The target is an immunity protein from a contact-dependent growth inhibition system in Bacillaceae, possibly a single domain of it. Its site is mostly helical, with adjoining loops, and mixes acidic, basic and nonpolar side chains.

Target sequence: MKSKSFDDLENFLTAHFHQDIVSPDEELKEFVNSVSEKRILLIANEIIYFLAENISNEEKDYFIEECCELYFPSLGVTPIQWLENVAQKLENAIQREN

Starting minibinder, 69 residues: NITPDMYKIIRAKVEEVLDDVTFGNPPDEKAARELMKDSEEVAKELKKLGRFYSARFLEKFVKTMLEHL

The two are predicted to dock like this:
């Protein structure tokens, strides 16, 4: 693993995807409406960089599961797939602003 | 008592400070240290309630700011 940490991604996941949310989609909607466009871009880019890391898919899945209080089988996706979808939604939110 | 609204309030403040740090706007040191103390207190209460991910977020913020300030 590279020496770069994924602190902003961990912060994003733990802060927003916990047991008290209504749903992941509603929480993400609240996030993009409450934070700066620069922070949305930061998180989206860190997701892309994380998914490109030269570590196994199993290691990526475990990091995502370790940071989130979500049950991915009920969402119908793997943790990686879910995080890819999150990055796409963040990028869409930026494009709509522009 | 810690309510979901209190967590959302402190989370918003924490995310603003993290923005300032990340984007090169130095945070007000007194306000940041006050927020760090509040974050530790709220994190302790969240752990008592079994809200471990929200507590972990606040504890990570405190660790980040100890390295930054």

The binder meets the site with helices 1 and 3. All structures and binding effects here are model predictions, not experimental findings. Every replacement is in the binder, and each mutant is compared with the reference, the best design up to that point.

## Y53→F and K60→R

On helix 3, Y53 lies against target E66 through E69 and hydrogen-bonds to the E66 backbone, while K60 forms salt bridges with target D7 and E10. The pair is predicted to boost binding greatly, and becomes the reference.

F53 gives up the hydrogen bond but touches target H18. R60 keeps both bridges and adds hydrogen bonds to target N11 and the D7 backbone. Arginine's broad guanidinium group may suit this polar patch, though neither replacement is tested alone.

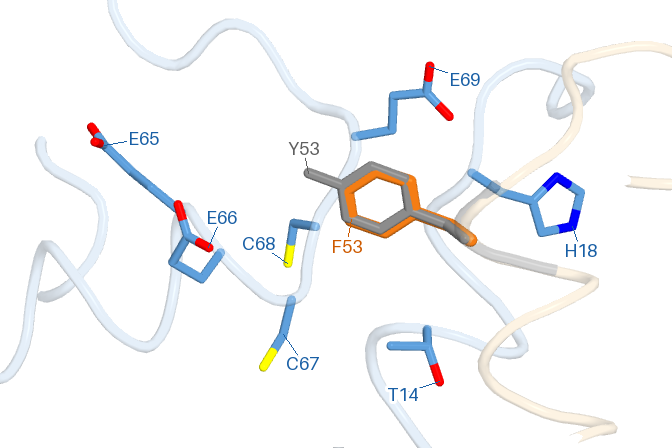
Y53→F near target T14, H18 and E65 through E69, with the old side chain gray, the new one orange and target residues blue. Only one of the repeated predictions is pictured each time, with dashes for its possible hydrogen bonds; the text follows the consensus of the predictions, so the two can differ.

## R11→A and L18→Y

On helix 1, R11 hydrogen-bonds to target H16 and the A15 backbone and pairs with E27, while L18 only grazes target N11 and R39. The calculation strongly disfavors this mutant.

It yields no reliable pose. Lost arginine contacts or crowding by tyrosine could each be responsible.

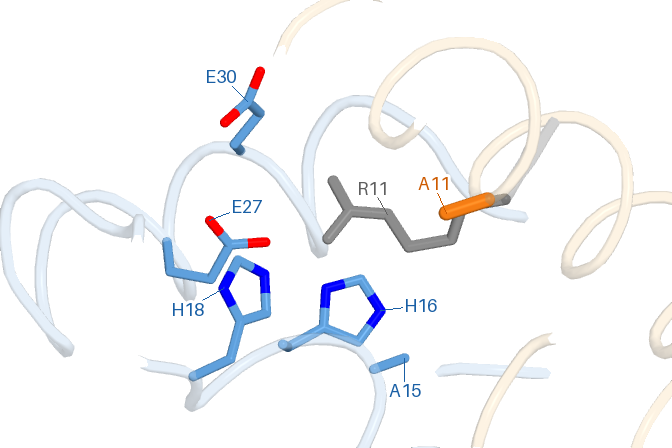
R11→A with target A15, H16, H18, E27 and E30.

## K8→N and T22→L

K8 forms a salt bridge with target E30, and T22, farther along helix 1, rests on target L42. By the model, the mutant is far less likely to bind.

The binder cannot be placed with confidence, so there are no contacts to explain the drop.

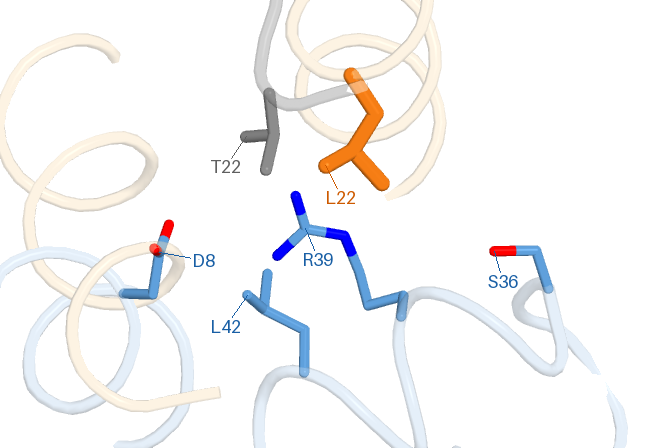
T22→L laid onto the reference pose, beside target D8, S36, R39 and L42.

## E15→W and S54→R

E15 on helix 1 hydrogen-bonds to target H16, and S54 on helix 3 scarcely reaches target T14 and H18. These replacements are predicted to stabilize the complex, and both carry forward.

W15 still bonds to target H16 and spreads its ring across N11, F12, H16, F31, V35 and R39. R54 lies on target H18 and pairs with D20. Added burial, the new charge pair or both may account for the gain.

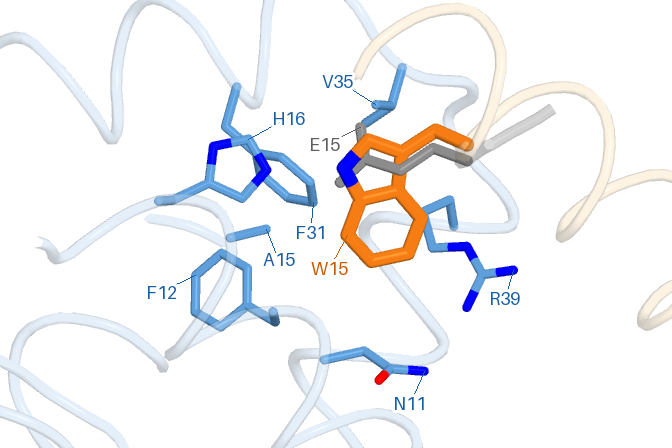
E15→W among target N11, F12, H16, F31, V35 and R39.

## K8→L and R54→K

K8 pairs with target E30, while R54 contacts target H18 and D20. Predicted binding is essentially unchanged, and the reference stays.

K54 preserves the packing and the salt bridge, and L8 makes no lasting contact. This suggests that lysine can serve at 54 and that the bridge from position 8 is dispensable.

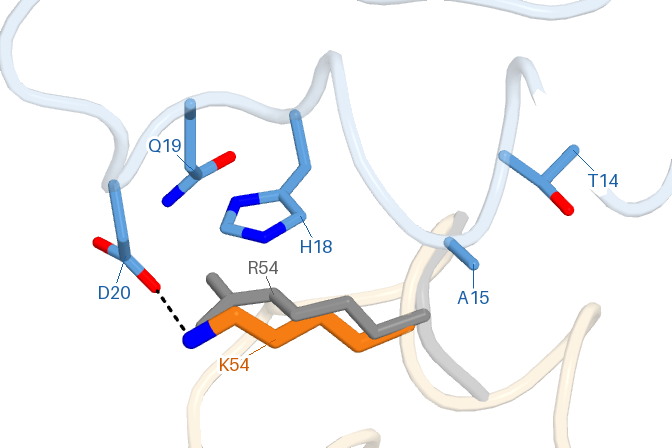
R54→K near target H18, Q19 and D20.

## P4→L

P4, early in helix 1, has no consistent contact with the target. Its replacement is computed to be favorable and joins the reference.

L4 only brushes target D20. Elsewhere, binder R54 gains a hydrogen bond to target H18 and binder R56 settles on target T14, while binder K8 loses its bridge. The contacts give no clear explanation, and the benefit may be indirect.

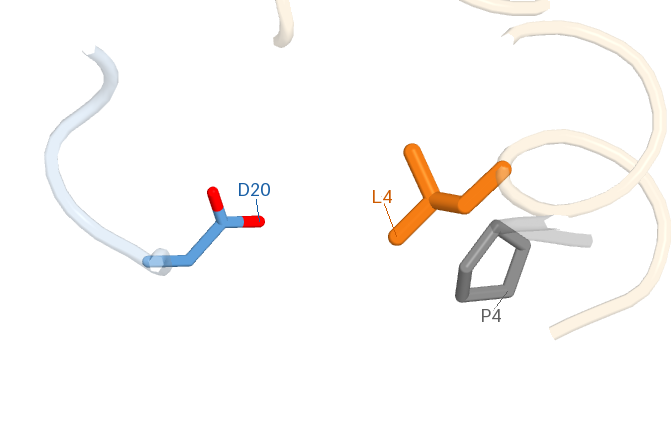
P4→L beside target D20.

## T22→Q

In the current reference, T22 hydrogen-bonds to target R39. The calculation is indifferent to this replacement, which is not kept.

Q22 retains that bond and adds one to target D8. The extra bond may merely offset the cost of ordering and desolvating a longer side chain.

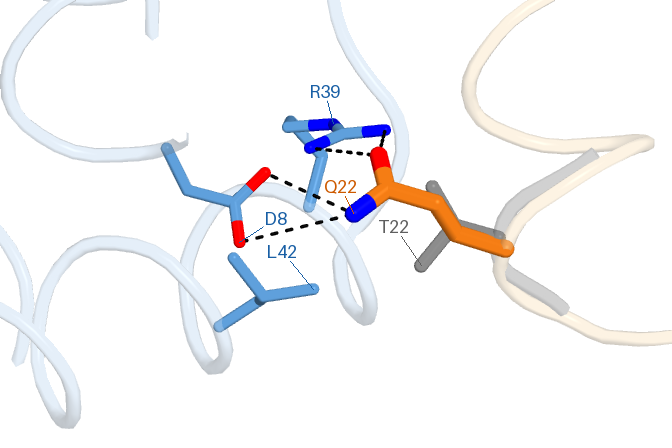
T22→Q with target D8, R39 and L42.

## R11→Y and R60→Y

R11 engages target A15, H16 and E27, and R60 engages target D7, E10 and N11. Together, the tyrosines are predicted to diminish binding sharply.

Y11 holds only target H16, Y60 rests on target D7 and N11, and binder W15 loses its contact with target H16. Neutral rings cannot replace the salt bridges, a likely cost at either position.

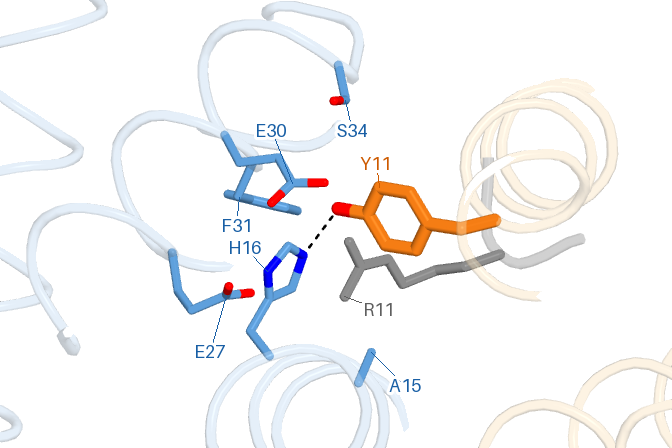
R11→Y near target A15, H16, E27 and F31.

## F57→A and R60→L

On helix 3, F57 covers target N11, T14 and A15, and R60 bridges to target D7 and E10. The result is computed to be highly unfavorable.

A57 no longer reaches target N11, and L60 touches target E10 and T14 without polar bonds. Reduced packing and lost charge pairing may both contribute.

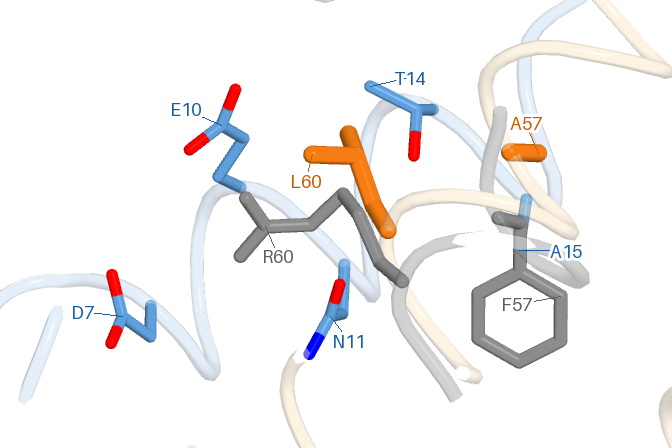
F57→A and R60→L with target D7, E10, N11, T14 and A15.

## F23→V and F53→L

F23 on helix 1 sits against target K38, R39 and L42, and F53 against target E66 through E69. This mutant is less likely to bind, by the model.

V23 keeps only a faint contact with target K38, while L53 trades target E66 for T14. The smaller side chains probably cover these surfaces less well, though their separate effects are unknown.

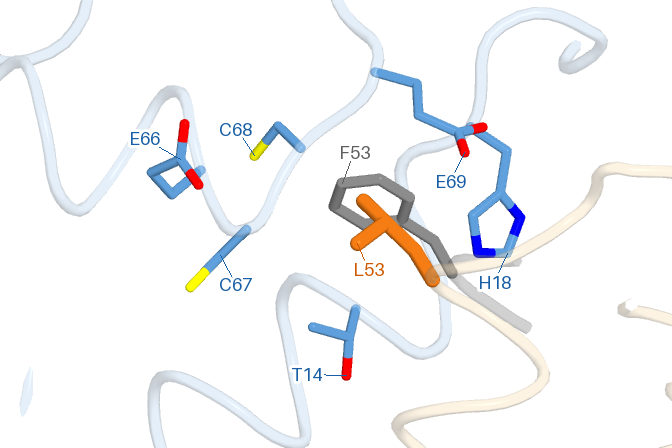
F53→L near target T14, H18 and E66 through E69.

## D19→Q and R54→K

D19 on helix 1 hydrogen-bonds to target S36 and pairs with R39, while R54 holds target H18 and D20. The replacements are predicted to destabilize the complex severely.

K54 keeps the arginine's contacts. Q19 touches target V35, R39 and the S36 backbone but forms no salt bridge. Since lysine at 54 is tolerated alongside K8→L, the missing charge at 19 is the likelier cause.

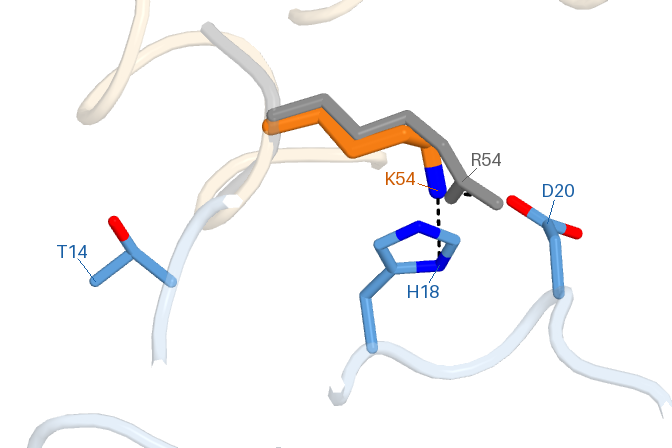
R54→K with target T14, H18 and D20.

## R54→E and F57→M

R54 contacts target H18 and D20, and F57, one turn away, lies over target N11, T14 and A15. The pair is heavily disfavored by the calculation.

E54 keeps target H18 but loses the D20 bridge and sits near the like charge of E69. M57 loses target T14. Repulsion and poorer packing are both plausible reasons.

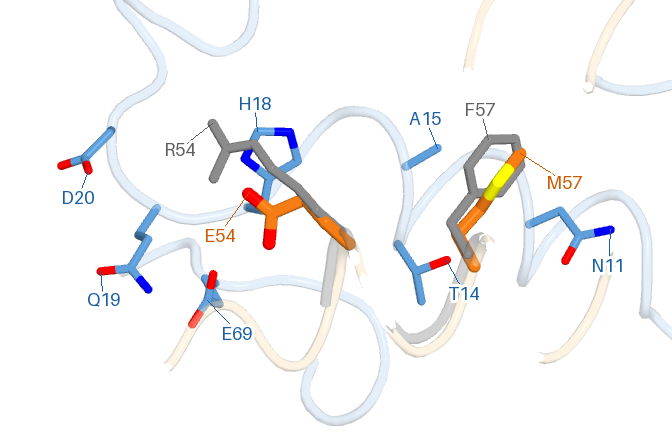
R54→E and F57→M near target N11, T14, A15, H18, D20 and E69.

## R56→I and R60→Y

R56 on helix 3 pairs with target E10, leans on T14 and hydrogen-bonds to the E66 backbone. R60 bridges to target D7 and E10. The model makes this mutant much less likely to bind.

I56 has no stable partner, and Y60 touches only target N11. The acidic patch loses both of these positive partners, which probably explains the decline.

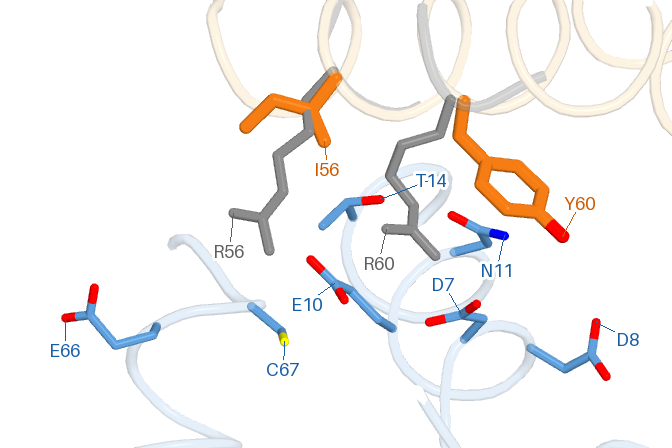
R56→I and R60→Y with target D7, E10, N11, T14 and E66.

## R56→V

Here R56, which links target E10, T14 and E66, is replaced alone. A large loss of binding is predicted.

V56 falls short of the target, and binder F53 loses contact with target E66 and C67. Arginine's reach and charge appear important even with binder R60 intact.

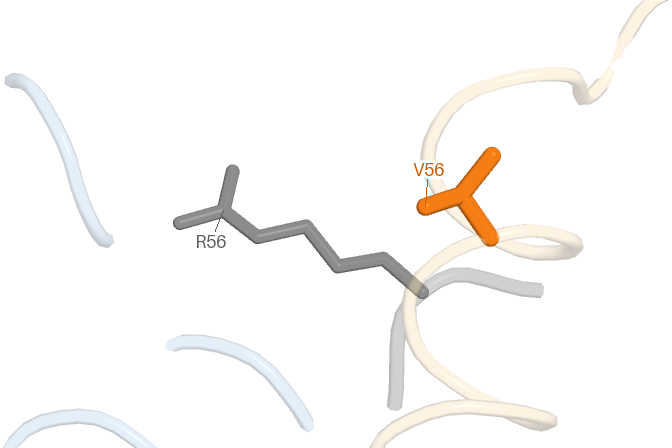
R56→V with the old binder laid onto the new pose and no target residue near enough to draw.

## R11→I and W15→I

These helix 1 neighbors both hydrogen-bond to target H16. R11 also pairs with target E27, and W15 nestles against target F12, F31 and V35. The double replacement is computed to be very unfavorable.

No dependable pose emerges. Isoleucine offers neither side-chain hydrogen bonds nor a broad ring, so either position could plausibly suffer.

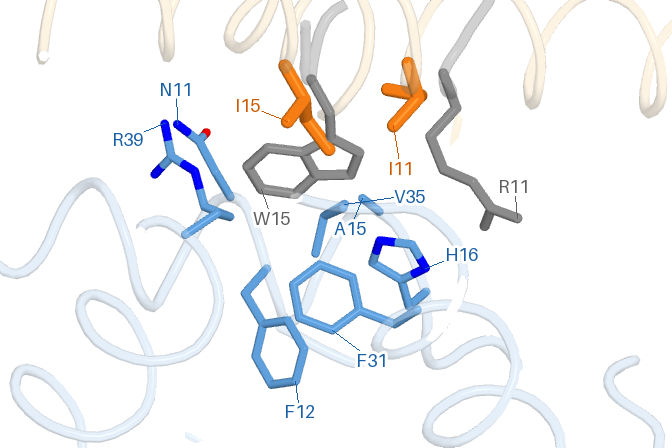
R11→I and W15→I laid onto the reference pose, near target F12, A15, H16, F31 and V35.

## F57→N

The F57 ring rests on target N11, T14 and A15. Asparagine here is predicted to destabilize the complex greatly.

The binder shifts, with N57 touching target H18 and hydrogen-bonding to the T14 and A15 backbone. Binder Y7, R11 and W15 each lose contacts. New polar bonds apparently cannot replace a ring that helps seat the binder.

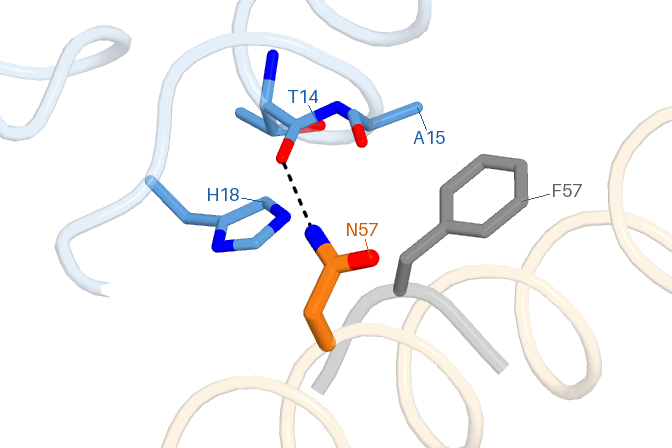
F57→N near target T14, A15 and H18, with the old binder laid onto the new pose.

## R54→N

R54 lies against target H18, hydrogen-bonds to it and pairs with D20. The calculation disfavors asparagine in its place.

N54 keeps both interactions with target H18 but not the salt bridge, which points to positive charge as the useful feature here.

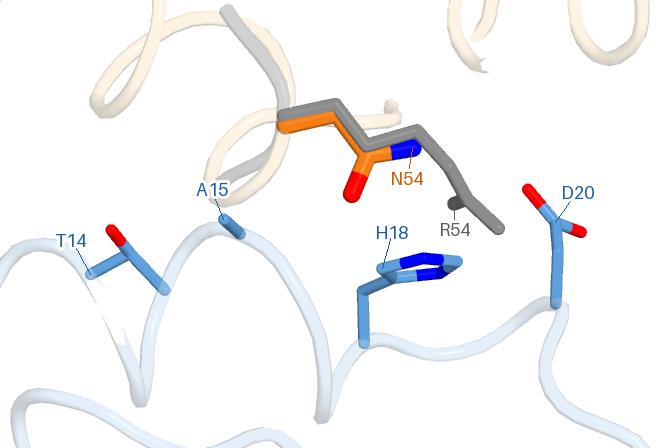
R54→N with target T14, A15, H18 and D20.

## Y7→Q and F57→L

Y7 on helix 1 hydrogen-bonds to the backbone of target A15, which binder F57 covers along with target N11 and T14. The pair is predicted to diminish binding steeply.

Q7 makes no persistent contact, and L57 touches target H18 instead of the ring's former partners. Either loss could loosen the fit around target A15.

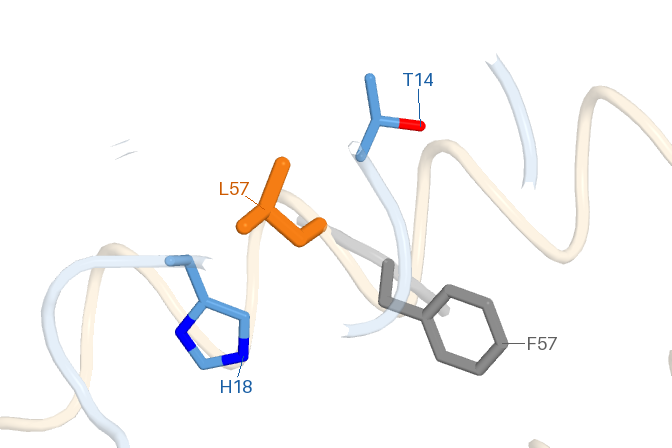
F57→L near target T14 and H18, with the old binder laid onto the new pose.

## The best design and what the target wants

The best design carries P4→L, E15→W, Y53→F, S54→R and K60→R. By the model, it is far more likely to bind than the start, and its interface is predicted with confidence.

Final sequence: NITLDMYKIIRAKVWEVLDDVTFGNPPDEKAARELMKDSEEVAKELKKLGRFFRARFLERFVKTMLEHL

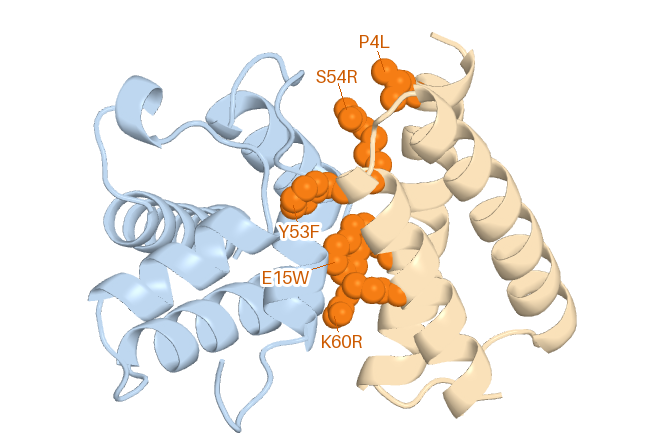
The final complex, with the target pale blue, the binder pale orange and side chains that differ from the start as orange spheres.

On helix 3, the predictions favor long, positive side chains facing the target's acids: arginine at 56 and 60 for the patch at target D7 and E10, and arginine or probably lysine at 54 for target D20. They also favor phenylalanine at 57, over target N11, T14 and A15, and at 53, against target E66 through E69. Single replacements support the choices at 54, 56 and 57, while 53 and 60 are judged only from pairs.

On helix 1, paired replacements suggest that the predictions favor arginine at 11 for target H16 and E27, tryptophan at 15 for the nonpolar surface at target F12, F31 and V35, aspartate at 19 for target R39, and phenylalanine at 23 near target L42. Leucine is favored over proline at 4 despite little contact, and position 22 accepts threonine or glutamine. The changes to avoid, by the model, are removing charge at 11, 19, 54, 56 or 60, placing an acid at 54, and exchanging the interface's aromatic rings for smaller or polar side chains.